Mutating a nanobody against a DUF1330 protein

The target is a DUF1330 domain-containing protein from Pseudomonadota: MTAFFVATSQVKDPEKFAQYGQQAAATLGEYGGELVIKGKFSGNLSGANEHDAVGVIKFPSMSNLQSWYDSPNYQALLPLREQAVFMNISTYAVPE

The starting binder is a 123-residue nanobody: QLQLVESGGGLVQAGGSLRLSCTASGFDGIMGWFRQGPGKEREFVASINRRGGPTYYADSVKGRFTISRDNAKNTLYLQMNSLKSEDTAVYYCAAIDLWFSFFNEDSQPLDYWGKGTRVTVSS

Predicted complex (target, then binder):
């Protein structure tokens, strides 16, 4: 039962965002996290979004996703994340 | 390929103002200003998103500096007001493609830096 998160990002400090991205990526594999797609904001067809970028990471289950987010290695990155970026992270489950 | 050219630096008295400019040909990404003071590491000053929207500032410059960009002229600006001696630094324009860094173990800035423009604030 696949789960995924959608993250949209508005970068504060681009150098710290690069550091965060590198270190955060290293925490995914233990929990089965895999990049699905990422992109640059290009405009709105309807509604509003002002964040610069979007990325989607999938996991084998919502339990894996939640365990990743709550993991000590990922949680240790939150101070860096706060300096680097305003990131909205929303989680979704794929119905069977 | 991408060339960033800063201008507008100089000597200014404390309390004074300067406007820095940076020309960047055809770049679609985050632009920003960084600075390196004497004997210090380079530090973030301000950033602006691709379409001149949201801006962010280091705490040390909030309320005094304003970043803007004119996409038609491919030019980034930094208006620096109420300058202090601690603002003395070489100021660098930077352009960064931030989506590359999203959850990427190979992430490092694919940004391009200008040569810098010197700002000296005298008392």
């Amino acid at each position: 039962m696949t789960a995924f998160f959608v993250a949209t990002s508005q970068v504060k400090d681009p150098e710290k965002f690069a550091q965060y991205g590198q270190q955060a990526a290293a925490t995914l594999g233990e929990y089965g996290g895999e990049l699905v797609i990422k992109g640059k904001f290009s405009g709105n067809l309807s509604g509003a979004n002002e964040h610069d970028a979007v990325g989607v990471i999938k996991f084998p289950s919502m339990s894996n996703l939640q365990s990743w987010y709550d993991s000590p290695n990922y949680q240790a990155l939150l101070p860096l994340r706060e300096q680097a970026v305003f990131m909205n992270i929303s989680t979704y489950a794929v119905p069977e | 390929q991408l060339q960033l050219v800063e201008s507008g630096g100089g000597l200014v008295q404390a309390g004074g103002s300067l406007r820095l400019s940076c020309t960047a040909s055809g770049f679609d990404g985050i632009m920003g200003w960084f600075r390196q003071g004497p004997g210090k590491e380079r530090e973030f000053v301000a950033s602006i998103n691709r379409r001149g929207g949201p801006t962010y500032y280091a705490d040390s410059v909030k309320g005094r500096f304003t970043i803007s960009r004119d996409n038609a002229k491919n030019t980034l600006y930094l208006q620096m007001n109420s300058l202090k001696s601690e603002d003395t630094a070489v100021y660098y324009c930077a352009a960064i493609d931030l989506w590359f860094s999203f959850f990427n173990e190979d992430s490092q800035p694919l940004d391009y830096w200008g040569k810098g423009t010197r700002v000296t604030v005298s008392s």

The site spans target helices carrying F17, Y20, A24 and L28, strands carrying F5, A7, K38, K40 and M87, and loops around K12 and F41. The nanobody's long third loop lays W99, F102 and F103 against the helices and strands, while its R42 and D97 form salt bridges with target E15 and K40, respectively. Numbering is sequential along each chain and follows no antibody scheme.

All structures and binding effects here are computed, and none has been tested experimentally. Each mutant is made from the best binder so far, the incumbent, and compared with it.

Relative to the incumbent, I30R + R51N, written from here on as I30→R + R51→N, is predicted to bind worse. Binder I30 rests against target P14 and D52. Arginine makes a salt bridge with D52 but leaves P14, and binder D28 loses its backbone hydrogen bond to target K40. Position 51 has no stable contact before or after. The new charge pair apparently fails to cover the losses.

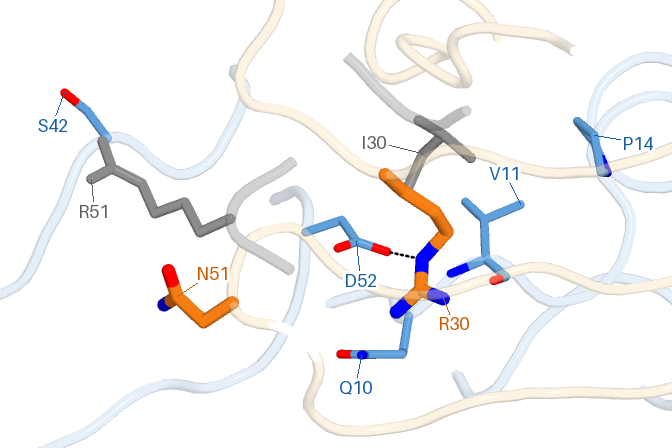
I30→R + R51→N near target P14 and D52, with old side chains in gray, new ones in orange and target residues in blue. In every panel, a dashed line is a polar contact in that particular model; some don't hold up in repeat predictions, and the text doesn't count them.

The complex between the target and the F103→Y + S107→N variant is modelled as less tight than the incumbent's. Binder F103 fills a hydrophobic pocket lined by target F5, Y20, A24, A25, L28, I57 and W68. Tyrosine only grazes target A25 and K38, perhaps because its hydroxyl is costly to bury. Asparagine also gives up the serine's hydrogen bond to the target A18 backbone.

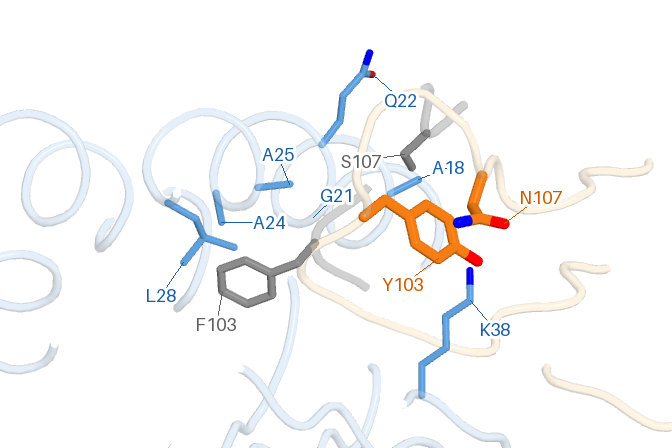
F103→Y + S107→N beside target A18, Q22, A25 and K38.

In mutant I30→V + P54→G, predicted binding is enhanced. The smaller valine sits against target V11 instead of P14 and D52, while glycine nearly lets go of target Q10, where proline rested. These contacts do not readily explain the gain, and neither mutation can be credited alone. Both carry forward in the new incumbent.

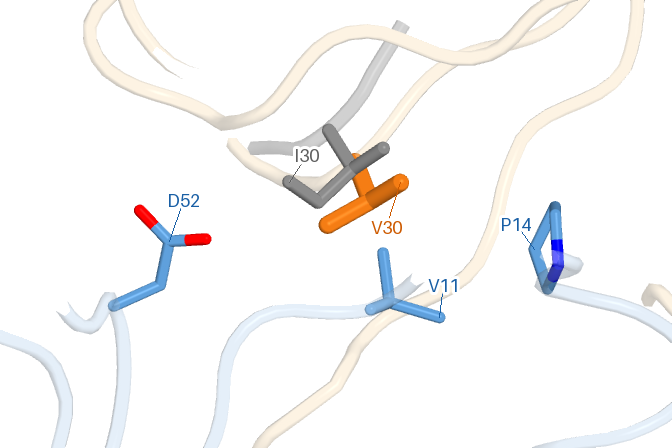
I30→V among target V11, P14 and D52.

A note on E105→D + Q108→G: it weakens predicted affinity. Binder E105 lies along target A25 and A26 and hydrogen-bonds through its backbone to Q22 of the same helix. Aspartate keeps the charge but just brushes A25, so length may matter. Glycine drops a faint contact with target A18 and could also loosen the loop.

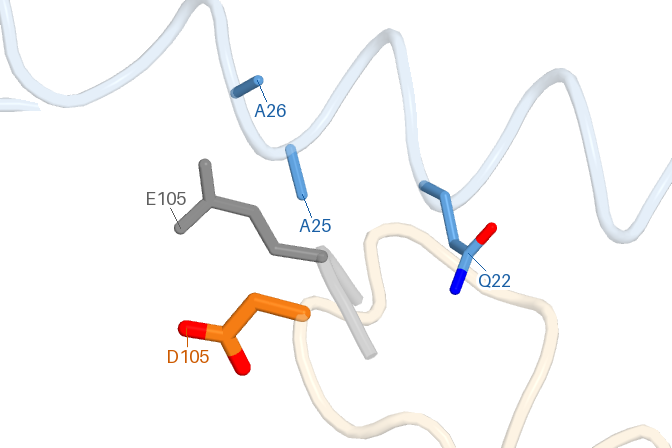
E105→D beside target Q22, A25 and A26.

Carrying F102→K + N104→D, the binder is severely impaired in predicted binding. Its F102 ring lies on the target strands at A7, L35, K38, G55, I57 and M87. Lysine leaves them for target F17, plausibly because a charge suits that largely nonpolar surface poorly. Position 104 also loses its backbone hydrogen bond with target G21.

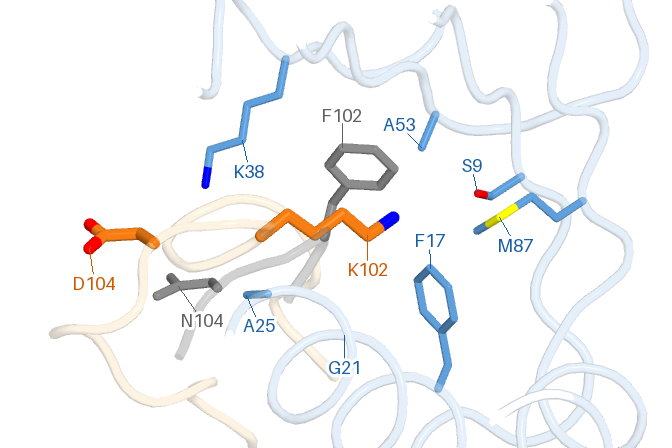
F102→K + N104→D with target F17, G21, K38 and M87.

I'd call Y56→E + S101→Q a heavy loser for predicted binding. Binder Y56 leans on target K12 and F86, whereas glutamate only skims target Q10 and V11. Glutamine at 101 keeps target F17 and adds A18, so losing the broad aromatic face looks the likelier cause, though the pair cannot be separated.

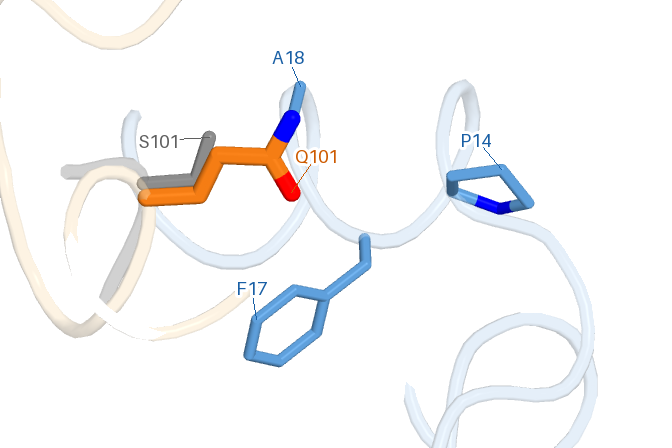
S101→Q near target P14, F17 and A18.

Relative to the incumbent, S47→Q + D97→E is expected to bind far worse. Binder S47 hydrogen-bonds to the target K12 backbone. Glutamine bonds to target V11 instead, and binder V30 loses its contact there. Glutamate preserves the salt bridge to target K40. Both side chains grow, which may upset a close fit.

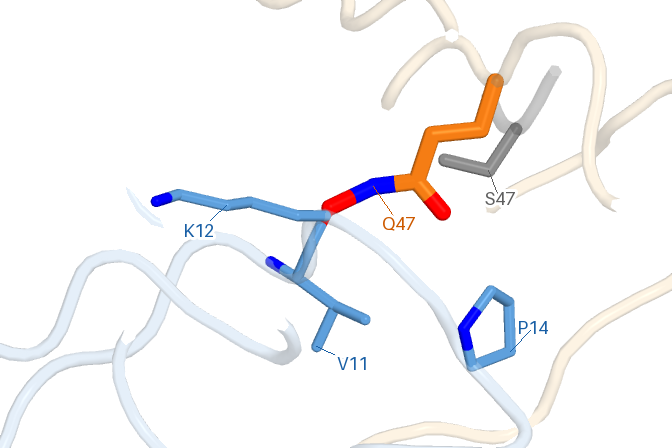
S47→Q beside target V11, K12 and P14.

The complex with the S47→W + R50→D variant is predicted to be much less tight than the incumbent's. Hydrogen bonds to the target backbone vanish at both positions, from 47 to K12 and from 50 to F41. Tryptophan settles on target V11, while binder F44 loses target D13 and P14. As with glutamine, bulk at 47 may crowd its neighbors.

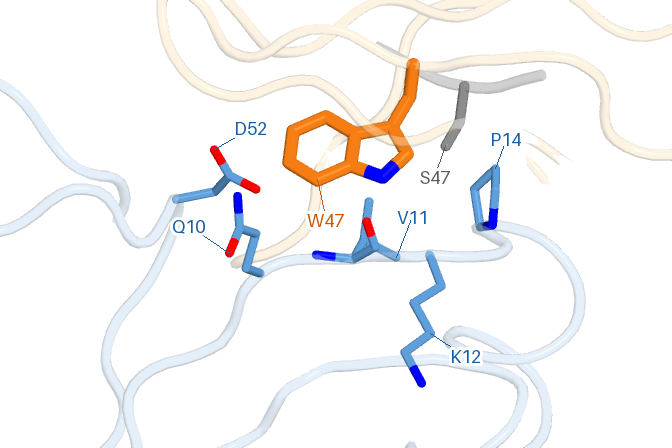
S47→W among target V11, K12, P14 and D52.

In mutant R51→S + L110→Y, computed binding is diminished. In this incumbent, binder R51 touches target F41, hydrogen-bonds to the target E50 backbone and pairs with target D52. Short, neutral serine keeps only a trace of the E50 contact. Tyrosine gains a hydrogen bond to target E15, apparently too little to compensate.

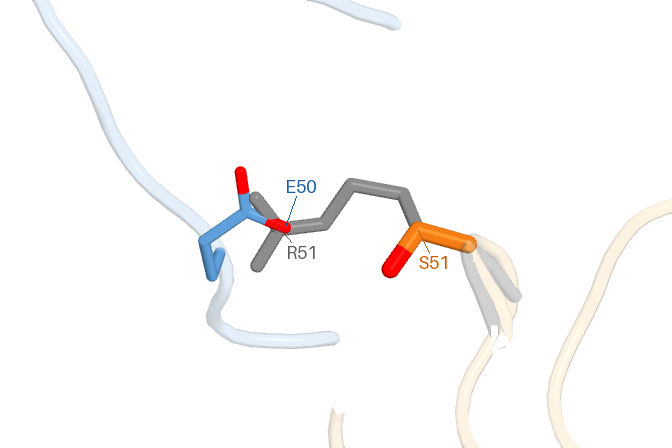
R51→S near target E50, with the old binder laid onto the new pose.

A note on N49→S + L98→D: it improves predicted affinity. Serine gives up the asparagine's hydrogen bond to target D52, but binder R50 now bonds to D52 through its backbone and rests on target K40. Binder D28 also gains a salt bridge to K40. Aspartate at 98 keeps leucine's neighbors, target V11 and F17, an odd setting for a charge, so the benefit may lie in the surrounding rearrangement. Both mutations join the incumbent.

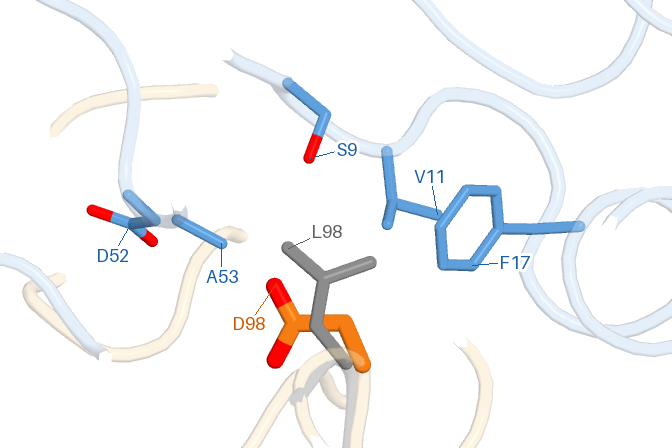
L98→D among target V11, F17, D52 and A53.

Carrying R50→H + E105→V, the binder is impaired in modelled binding. Histidine holds none of arginine's contacts with target K40, F41 and D52. Valine, like aspartate earlier, loses the bond to target Q22 and scarcely reaches A25. Both positions may need the reach of a longer side chain.

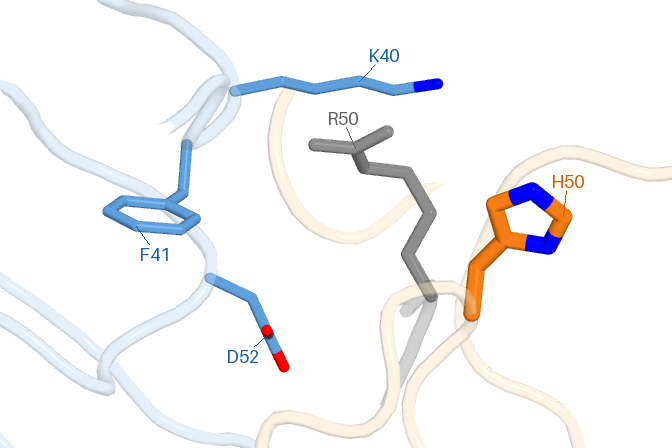
R50→H beside target K40, F41 and D52.

I'd call F102→K + S107→D a loser for predicted binding, by a wide margin. Lysine again abandons the strands, this time for target A18 and G21, and aspartate loses the serine's hydrogen bonds to target A18 and Q22. The binder shifts on the target, suggesting that the original residues help anchor the loop.

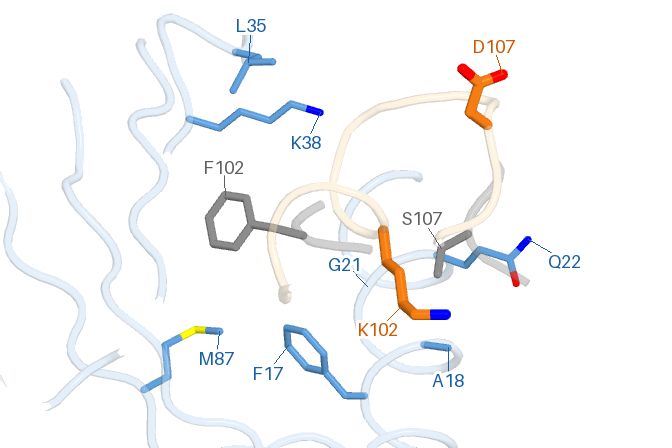
F102→K + S107→D with target A18, G21, Q22 and K38.

Relative to the incumbent, R51→S + F103→Y is predicted to bind much worse. Serine forfeits target F41 and the salt bridge to D52. Here tyrosine stays in the pocket and hydrogen-bonds to target Y20, but loses target W68 and M87. Each mutation has now lost with two different partners, which casts suspicion on both without isolating either.

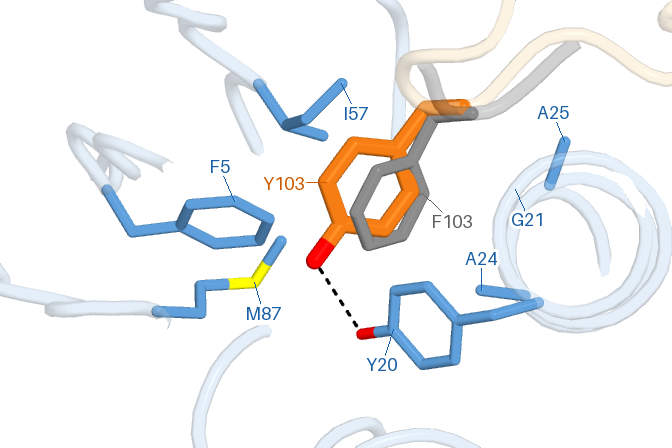
F103→Y among target F5, Y20, A24, I57 and M87.

The complex with the R51→N + F102→S variant is computed to be far less tight than the incumbent's. Neutral asparagine cannot keep the salt bridge to target D52, and serine touches target F17 instead of the strands. Since an uncharged replacement also leaves that surface, the trouble at 102 probably includes the missing ring itself.

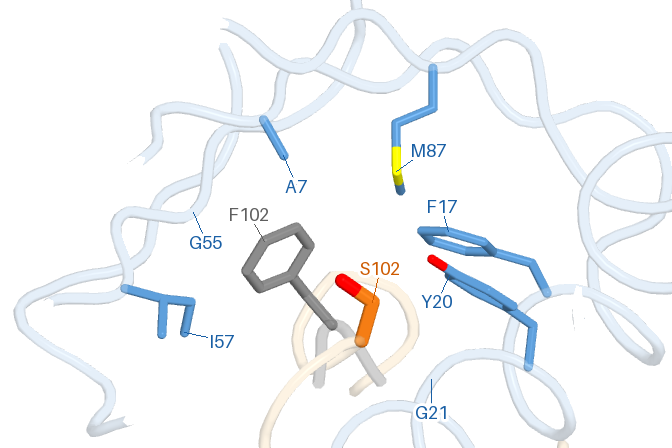
F102→S near target A7, F17, G55 and M87.

In mutant W99→F + F102→K, expected binding is sharply diminished. Binder W99 lies along target K38, G39 and K40, and its ring NH hydrogen-bonds to the K38 backbone. Phenylalanine lacks that donor. The binder changes position, leaving F99 against target F17, Y20, G21 and M87, and K102 against target A18 and G21. F102→K has accompanied large losses before, so the tryptophan's share is uncertain.

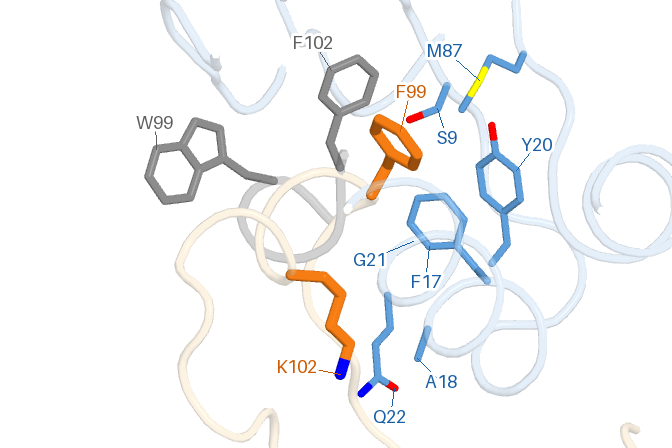
W99→F + F102→K near target F17, A18, Y20 and G21, with the old binder laid onto the new pose.

A note on N104→V + S107→H: it greatly weakens predicted affinity. Valine meets target L35 and loses the backbone bond with target G21, while histidine makes none of the serine's bonds to target A18 and Q22. Side chains influence loop shape, which may be why even backbone bonds disappear.

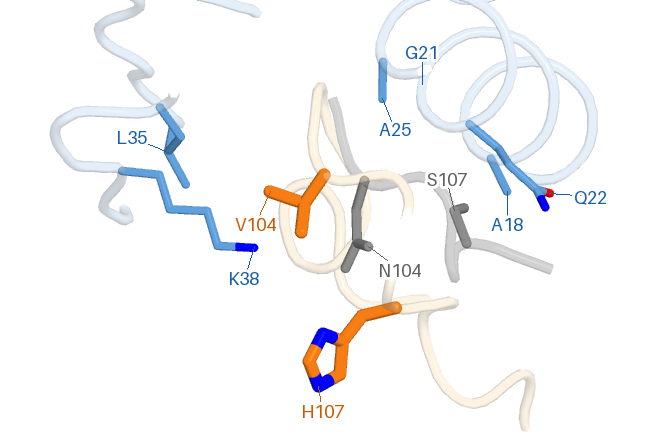
N104→V + S107→H with target A18, G21, Q22 and L35.

Carrying Y56→R + F103→A, the binder is heavily impaired in predicted binding. The mutations remove the ring that leans on target K12 and F86 and the ring that fills the hydrophobic pocket. Alanine would presumably leave a cavity, but this mutant cannot be placed reliably on the target, so its contacts are unknown.

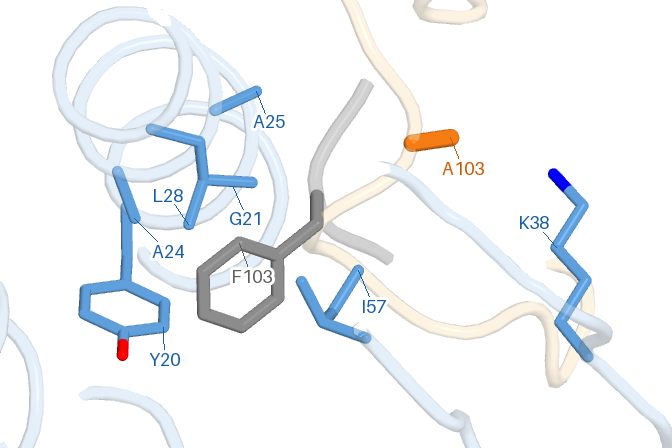
F103→A with target Y20, A24, L28 and I57.

The best design overall carries I30→V + N49→S + P54→G + L98→D. Its interface is modelled with confidence, and it is predicted to bind far better than the start.

Its sequence is: QLQLVESGGGLVQAGGSLRLSCTASGFDGVMGWFRQGPGKEREFVASISRRGGGTYYADSVKGRFTISRDNAKNTLYLQMNSLKSEDTAVYYCAAIDDWFSFFNEDSQPLDYWGKGTRVTVSS

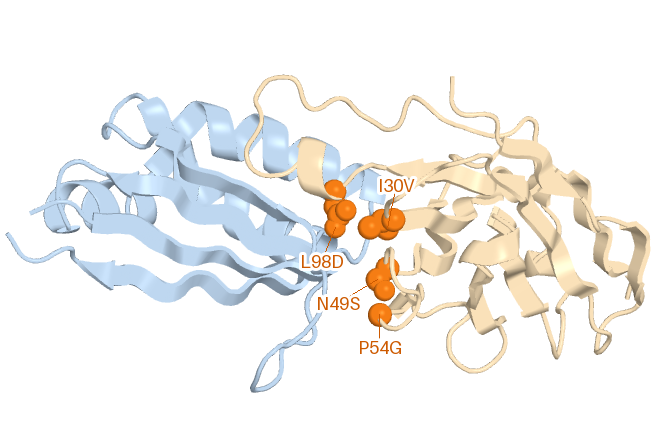
The whole final complex, with the target in pale blue, the binder in pale orange and side chains that differ from the start as orange spheres.

The predictions favor a binder whose long loop brings aromatic rings to this target: F102 on the strands, F103 in the hydrophobic pocket and W99 along target K38 to K40. Binder Y56 adds another against target K12 and F86. Mutants with lysine or serine at 102, or tyrosine or alanine at 103, all fare worse.

Around that core, they favor polar residues of the right size. Binder N104, E105 and S107 hold the target helix from A18 to A26, a small serine at 47 reaches the target K12 backbone, arginines at 50 and 51 engage target F41 and D52, and aspartates at 28 and 97 pair with target K40. Binder V30 with G54, and S49 with D98, are favored as pairs. Every mutation comes with a partner, so single-position lessons remain inferences, but the predictions argue against enlarging the serines at 47 and 107, shortening the arginines or E105, or trading a well-seated ring for a charge.